Minibinder substitutions against a phage tail protein

The target is a phage tail protein, and the sequence used here may be a single domain of it. The site is largely helical, with loops along its edges. It presents a patch of leucine, valine, isoleucine and threonine side chains, bordered by glutamates and arginines.

Target sequence: MNWNNLHKAICDTLKAEIPEIQTCEIYPAVRTTIVAPAVFVELASLEAGKDAGTEELALRARFEARIVIDSTIENAPLVVRTLAAEVARVINKNTWGMNVSPAEFLSGESDGFRPELDAYFVWLIEWIHEVHLGQSVWEGGKIKPHSINVGDVNVGK

Starting design, a 65-residue helical minibinder: QPPGETEEERREREAFLEAILGPYFSPERLERMFGDLTIDELERTFRRNGVSDEALRAARRAAAR

Here is the predicted structure of the unmutated complex.
Amino acid sequence: MNWNNLHKAICDTLKAEIPEIQTCEIYPAVRTTIVAPAVFVELASLEAGKDAGTEELALRARFEARIVIDSTIENAPLVVRTLAAEVARVINKNTWGMNVSPAEFLSGESDGFRPELDAYFVWLIEWIHEVHLGQSVWEGGKIKPHSINVGDVNVGK
Amino acid sequence: QPPGETEEERREREAFLEAILGPYFSPERLERMFGDLTIDELERTFRRNGVSDEALRAARRAAAR
Repeated sequence: MNWNNLHKAICDTLKAEIPEIQTCEIYPAVRTTIVAPAVFVELASLEAGKDAGTEELALRARFEARIVIDSTIENAPLVVRTLAAEVARVINKNTWGMNVSPAEFLSGESDGFRPELDAYFVWLIEWIHEVHLGQSVWEGGKIKPHSINVGDVNVGK
Repeated sequence: QPPGETEEERREREAFLEAILGPYFSPERLERMFGDLTIDELERTFRRNGVSDEALRAARRAAAR
């Protein structure tokens, strides 16, 4: 699993579906200027997934997206909530074209606990992807050809 | 779109939405998000989400023009 490609796919999709988003990035360690509306995406935790007794490690990857709006714009509380709902709609059931389960939306709520964002209204969206890390492939995945007997005349005629 | 909505009611609702959220969202997106609510329902929802009475009155005036 290439986590950087997954983060990029998430942000590319969000910006394509929601043109009002000016910035979508992995949540930065340090930042002094934000071009809002912004969405910051973060892989927040990995947990054990359902063990199927296979050779793959199943994980539940919990993602967070923070929707950030300048608090001084008119009607900012409504705007941030409206944008967060649109982000949640795009996230739900999305696979980003990547090898992950469809996103399972978990929650959305206001977020005021990051000091570097104190000049903004922030809404937090959380979701899960199940991913499998394992032996890379027995490739070939195999589809066995269905054994239809075509040469049989039965064709019933 | 609310059942039984006249064209004048639709135009008023659209103008109300544009006055409050038009700086941030296109008309097509606003219709998808809010097109099933009447203007009275929108006003109640927006007030509950922090839109001031002054902004709501201004939006009602824009809608009534």

All structures and binding outcomes described here are computational predictions, not measurements.

In the starting complex, binder Leu21, Phe46, Asn49 and Val51 gather around target Leu78. Binder Tyr24 and Phe25, in the loop after helix 1, cover more of the nonpolar patch, while binder helix 2 faces target Thr82 and the charged Glu20, Glu86 and Arg89. Every substitution is in the binder. Each mutant is made from the incumbent, the best design so far, and compared with it; substitutions carry forward only when a mutant becomes the incumbent.

1. Tyr24→Glu/Met33→Asn is predicted to impair binding severely. In the incumbent, Tyr24 rests against target Ile73 and Val79 and hydrogen-bonds to the backbone of target Glu74, while Met33 in helix 2 lies on target Thr82 and Glu86. The mutant cannot be placed reliably, so its contacts are unknown. A carboxylate probably suits the nonpolar surface under position 24 poorly, but the two effects are not separated.

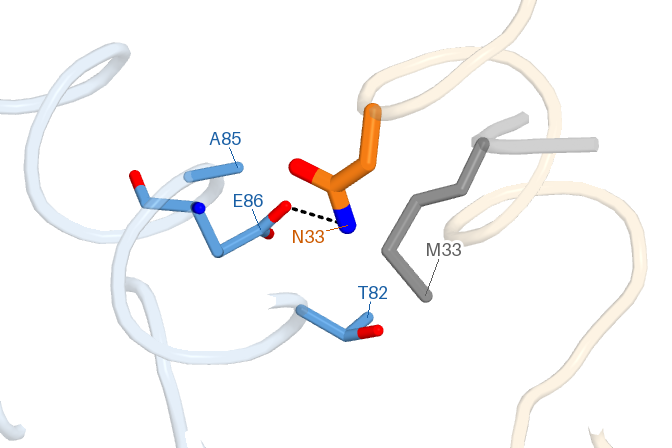
Met33→Asn near target Thr82, Ala85 and Glu86, with the old side chain in gray, the new one in orange and target residues in blue. The close-ups each come from a single predicted structure, whose polar contacts are dashed; only those that persist from model to model count as bonds in the text.

2. Phe34→Tyr leaves predicted affinity about the same. This helix 2 ring sits against target Thr82. Tyrosine keeps the contact and adds a hydrogen bond to the same residue, and binder Arg29 picks up a contact with target Ile18. The new bond may only repay the cost of taking polar groups out of water. The starting design remains the incumbent.

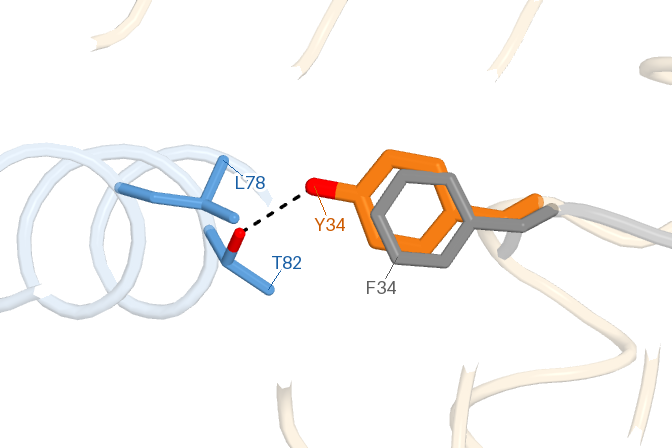
Phe34→Tyr with target Leu78 and Thr82.

3. With Phe25→Met/Val51→Tyr, the modelled interaction gets much weaker. Both are loop positions: Phe25 spans target Glu20, Thr82 and Leu83, and Val51 meets target Asn75 and Leu78. No dependable bound arrangement emerges for the mutant. Flexible methionine may be a poor stand-in for a flat ring, tyrosine may crowd the space that valine fills, or both.

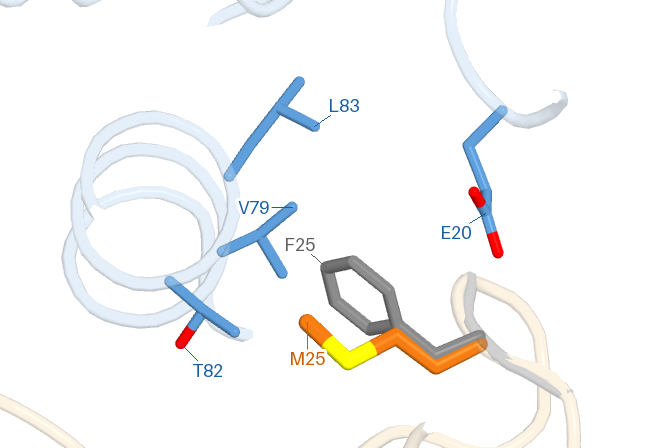
Phe25→Met, overlaid on the incumbent's pose, with target Glu20, Val79, Thr82 and Leu83.

4. Phe25→Leu/Arg29→Gln is predicted to weaken binding greatly. Arg29, in helix 2, forms salt bridges with target Glu20 and Glu86 and a hydrogen bond to the backbone of target Glu17, although it also lies near the like charge of target Arg89. Glutamine removes the charge, and leucine removes the ring lying on target Thr82 and Leu83. The mutant's placement is uncertain, and this pair alone cannot show which change matters.

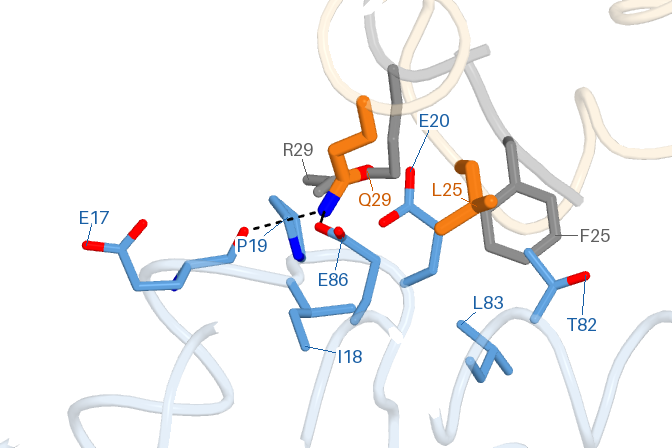
Phe25→Leu/Arg29→Gln among target residues including Glu17, Glu20, Thr82, Leu83 and Glu86.

5. For Phe34→Thr, predicted affinity decreases sharply. The ring that meets target Thr82 gives way to a short polar side chain, and the binder no longer finds a convincing position. Since tyrosine is tolerated here, aromatic bulk seems to be what counts. The ring may also support the binder's own fold, which would explain so large an effect from a modest contact.

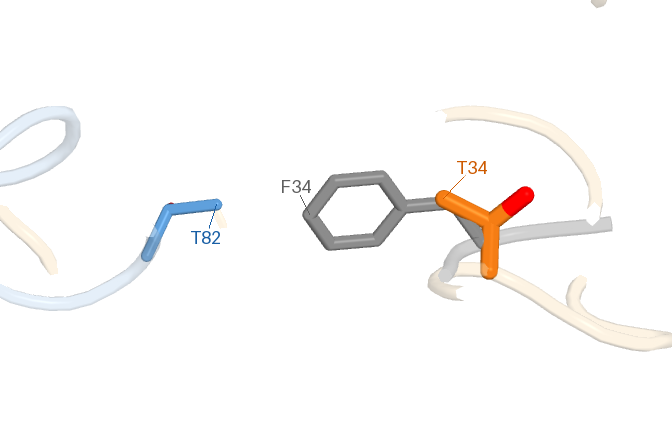
Phe34→Thr opposite target Thr82.

6. Arg32→Asp/Met33→Thr is predicted to impair binding. Arg32 in helix 2 forms a salt bridge with target Glu86, whereas aspartate puts a negative charge beside that glutamate. Thr33 touches and hydrogen-bonds to target Glu86 but loses methionine's contact with target Thr82, and binder Arg29 gains one with target Ile18. Turning attraction into repulsion is a plausible cause, even though it removes a positive charge near target Arg89, but the aspartate is not tested alone.

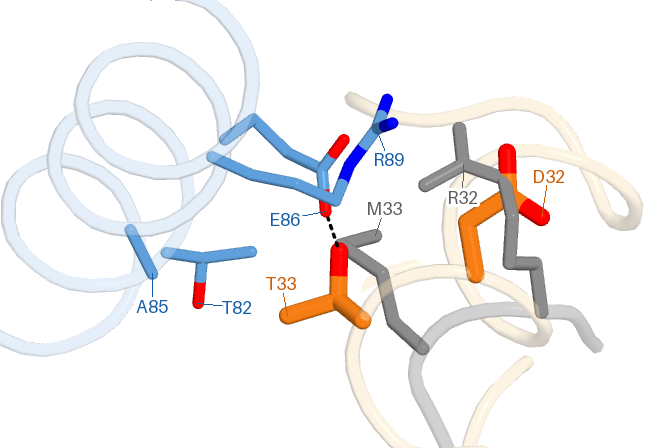
Arg32→Asp/Met33→Thr with target Thr82, Ala85, Glu86 and Arg89.

7. Ile20→Thr/Phe25→Leu makes the modelled interaction far weaker. Binder Ile20, in helix 1, only grazes target Asn75 and Leu78, while Phe25 is well seated on the patch. There is no trustworthy complex to inspect. Leucine at position 25 is shared with mutant 4, which casts suspicion on the loss of the ring, though both mutants carry another substitution.

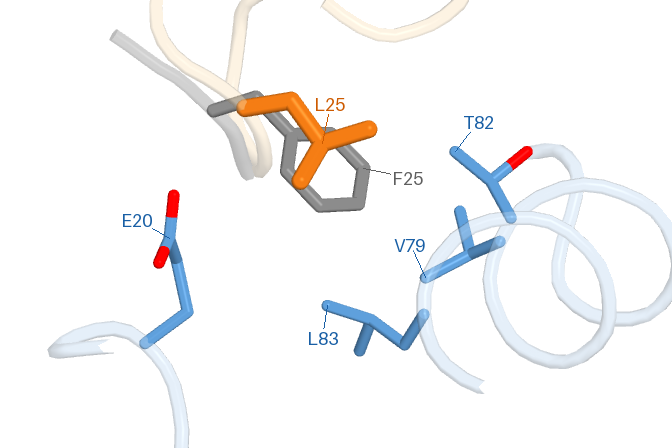
Phe25→Leu beside target Glu20, Val79, Thr82 and Leu83.

8. With Tyr24→Arg/Ala55→Met, predicted affinity decreases. Arginine still lies against target Ile73 and Val79, presumably through its aliphatic stem, but the hydrogen bond to the backbone of target Glu74 is gone. Position 55 in helix 4, previously without a stable contact, now reaches target Glu74, and binder Arg29 touches target Ile18. These additions apparently do not make up for the tyrosine.

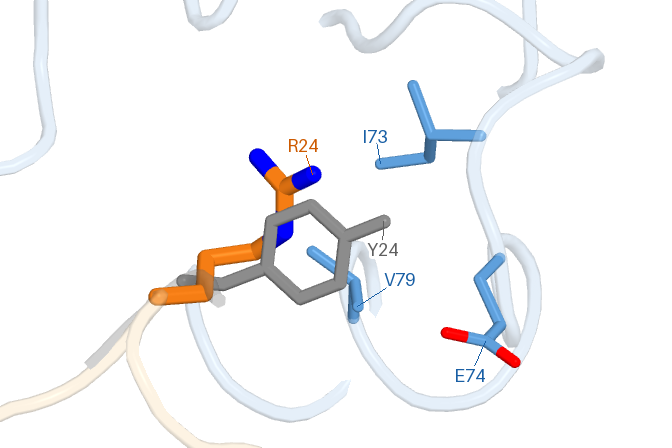
Tyr24→Arg with target Ile73, Glu74 and Val79.

9. Phe25→Gln is predicted to weaken binding drastically. A polar amide replaces the ring that covers target Glu20, Thr82 and Leu83, and the mutant has no well-defined binding mode. This time the effect belongs to position 25 alone. The likely reason is that this surface needs a broad, flat, nonpolar partner, which also fits the mutants carrying methionine or leucine there.

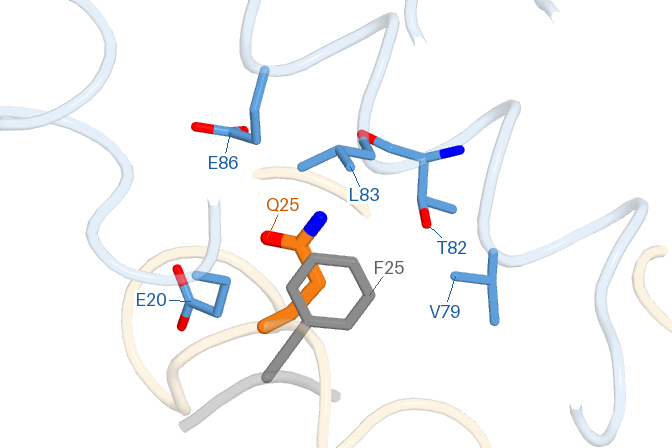
Phe25→Gln near target Glu20, Val79, Thr82, Leu83 and Glu86.

10. Leu17→Val/Arg29→Thr is predicted to improve binding. Position 17, in helix 1, makes no lasting target contact with either side chain. Thr29 gives up arginine's salt bridges but hydrogen-bonds to target Glu20 and rests against target Glu86, and binder Ser26 gains a backbone hydrogen bond to target Glu20. A short neutral residue may relieve repulsion from target Arg89 and let the loop settle, although an indirect contribution from Val17 cannot be excluded. This mutant becomes the incumbent.

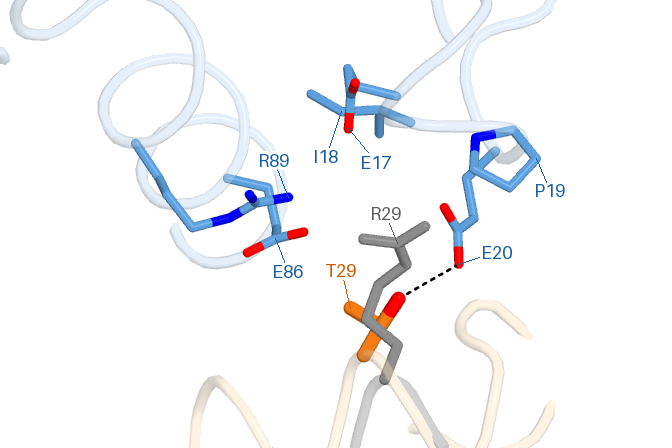
Arg29→Thr among target residues including Glu17, Glu20, Glu86 and Arg89.

11. For Phe34→Ile/Phe46→Ile, the modelled interaction gets much weaker. Phe34 lies on target Thr82, and Phe46 in helix 3 on target Leu78; with both replaced, the binder's position is unresolved. Isoleucine is hydrophobic but smaller and branched near the backbone, so nonpolar character alone appears insufficient at one or both positions.

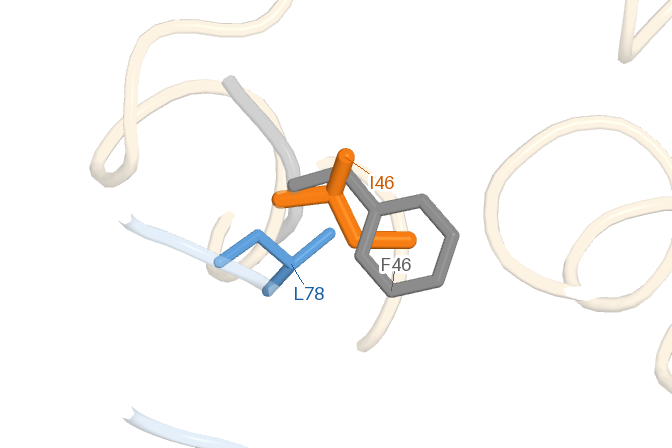
Phe46→Ile next to target Leu78.

12. Tyr24→Arg, now on its own, is predicted to impair binding. As in mutant 8, arginine keeps the contacts with target Ile73 and Val79 and loses the hydrogen bond to the backbone of target Glu74. The cost can now be assigned to this substitution. Tyrosine probably suits the spot because its rigid ring covers the nonpolar residues while holding a hydroxyl toward the backbone.

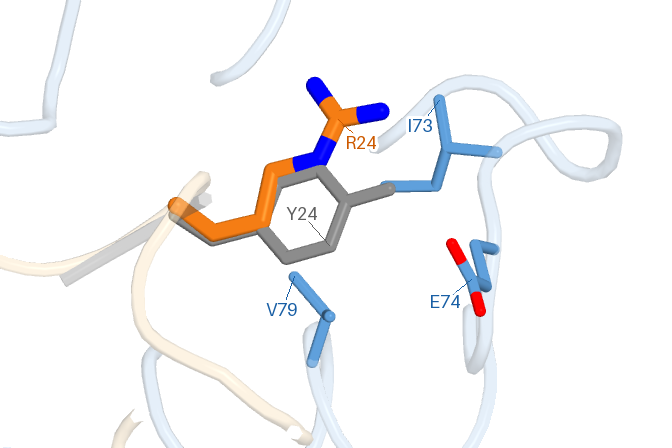
Tyr24→Arg alongside target Ile73, Glu74 and Val79.

13. With Phe34→Tyr/Asn49→Thr, predicted affinity increases. Tyr34 again adds a hydrogen bond to its contact with target Thr82. In the incumbent, Asn49 in helix 3 touches target Leu78 and Arg81 and hydrogen-bonds to the latter; Thr49 keeps only the leucine contact, which its methyl group may suit better than an amide does. The tyrosine was neutral in mutant 2, hinting at a role for Thr49, but the background has since changed and the credit stays with the pair. Both substitutions carry forward.

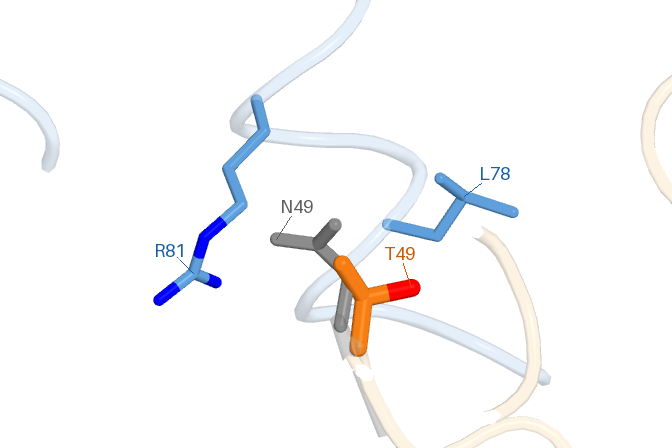
Asn49→Thr with target Leu78 and Arg81.

14. Ile20→Tyr/Phe25→Arg is predicted to impair binding heavily. In the incumbent, Phe25 contacts target Val79 as well as Glu20, Thr82 and Leu83, while Ile20 just brushes target Asn75 and Leu78. The mutant yields no credible complex. Burying a charge on this mostly nonpolar surface is probably costly even with target Glu20 nearby, and the part played by Tyr20 is unknown.

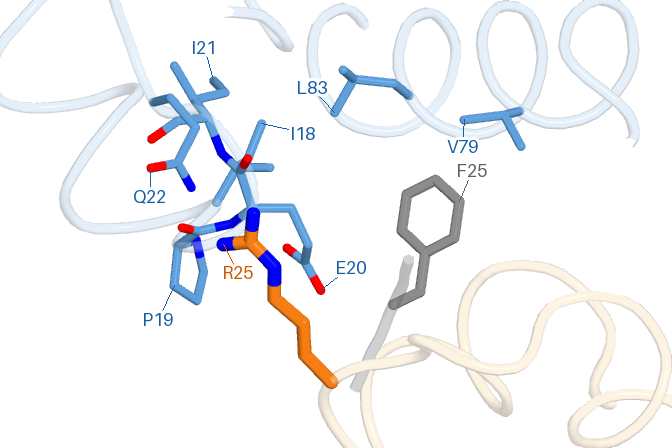
Phe25→Arg, superimposed on the incumbent's pose, with target residues including Glu20, Val79 and Leu83.

15. Leu21→Tyr/Tyr24→Leu brings a large decrease in predicted affinity. Leu21 in helix 1 sits against target Leu78, where tyrosine may be too bulky. Leucine at position 24 could in principle meet target Ile73 and Val79, but its side chain cannot hydrogen-bond to the backbone of target Glu74. Both explanations remain tentative, since the bound geometry is unreliable.

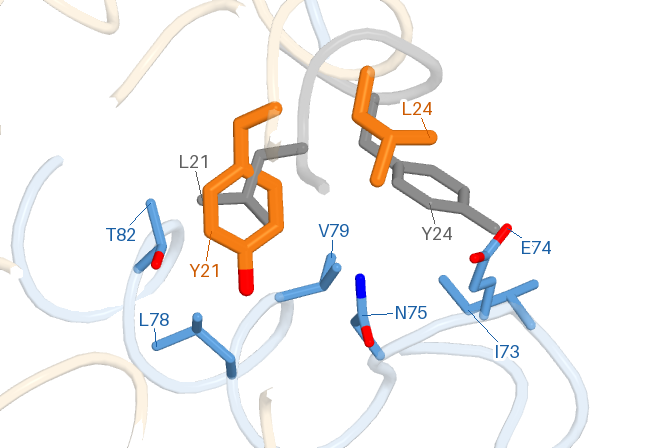
Leu21→Tyr/Tyr24→Leu with target Ile73, Glu74, Asn75, Leu78, Val79 and Thr82.

16. Met33→Ala is predicted to strengthen binding. By this stage the methionine lies against target Ala85 and Glu86, whereas alanine makes only glancing contact with target Thr82 and Glu86. The contacts do not explain the gain. Alanine may stabilize helix 2 or avoid the cost of immobilizing a long, flexible side chain. The mutant takes over as the incumbent.

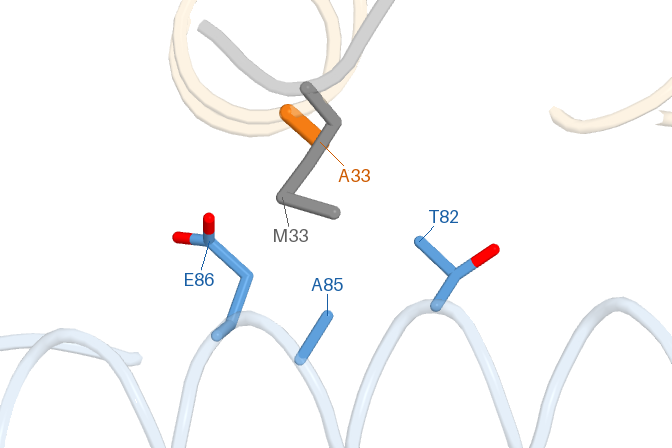
Met33→Ala near target Thr82, Ala85 and Glu86.

17. With Tyr34→Lys, the modelled interaction gets far weaker. Tyrosine both covers and hydrogen-bonds to target Thr82, and the lysine mutant cannot be positioned with any certainty. Lysine has length and a hydrogen-bond donor, but it is charged and lacks a flat face. Together with mutant 5, this suggests that position 34 needs an aromatic ring.

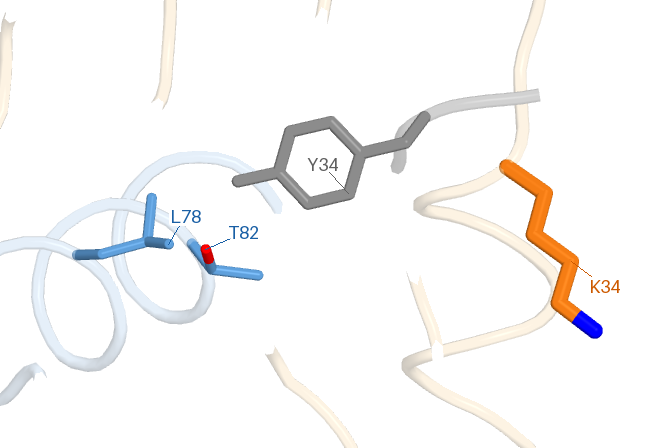
Tyr34→Lys, overlaid on the incumbent's pose, with target Leu78 and Thr82.

18. Leu21→Ile is predicted to weaken binding. Both isomers touch target Leu78, and binder Ile20 even gains a backbone hydrogen bond to target Asn75, so the contacts offer no clear reason. Branching closer to the backbone may fit less well or suit helix 1 less. The incumbent keeps its leucine.

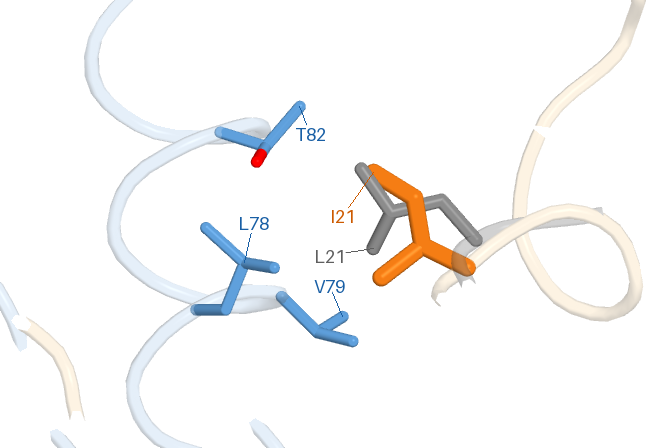
Leu21→Ile beside target Leu78, Val79 and Thr82.

The best design overall is mutant 16, which carries Leu17→Val/Arg29→Thr/Met33→Ala/Phe34→Tyr/Asn49→Thr. Its predicted binding is far stronger than that of the starting design, and its interface is modelled with confidence.

Final sequence: QPPGETEEERREREAFVEAILGPYFSPETLERAYGDLTIDELERTFRRTGVSDEALRAARRAAAR

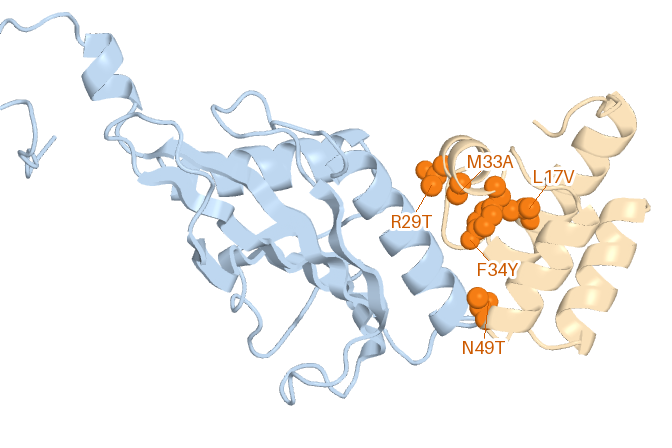
The whole final complex, with the target in pale blue, the binder in pale orange and the side chains that differ from the start as orange spheres.

Against this target, the predictions favor an interface carried by aromatic rings at binder positions 24, 25 and 34. Tyr24 covers target Ile73 and Val79 and bonds to the backbone of target Glu74, Phe25 spans the patch around target Val79, Thr82 and Leu83, and either tyrosine or phenylalanine at 34 meets target Thr82. Around target Leu78, the favored set is binder Leu21, Phe46, Thr49 and Val51, with Thr49 also touching target Arg81 in the final complex. Of these, only position 21 is tested alone, and there leucine is preferred to isoleucine.

Along the charged border, the predictions favor small side chains at binder positions 29 and 33: threonine at 29, introduced together with Val17, to hydrogen-bond with target Glu20, and alanine at 33. Binder Arg32 supplies the salt bridge to target Glu86. They disfavor replacing the central rings with charged, polar or aliphatic side chains, and probably also placing an acidic residue beside target Glu86. Extra contacts at the border are a poor guide, since predicted affinity can increase even as a salt bridge or hydrogen bond is given up.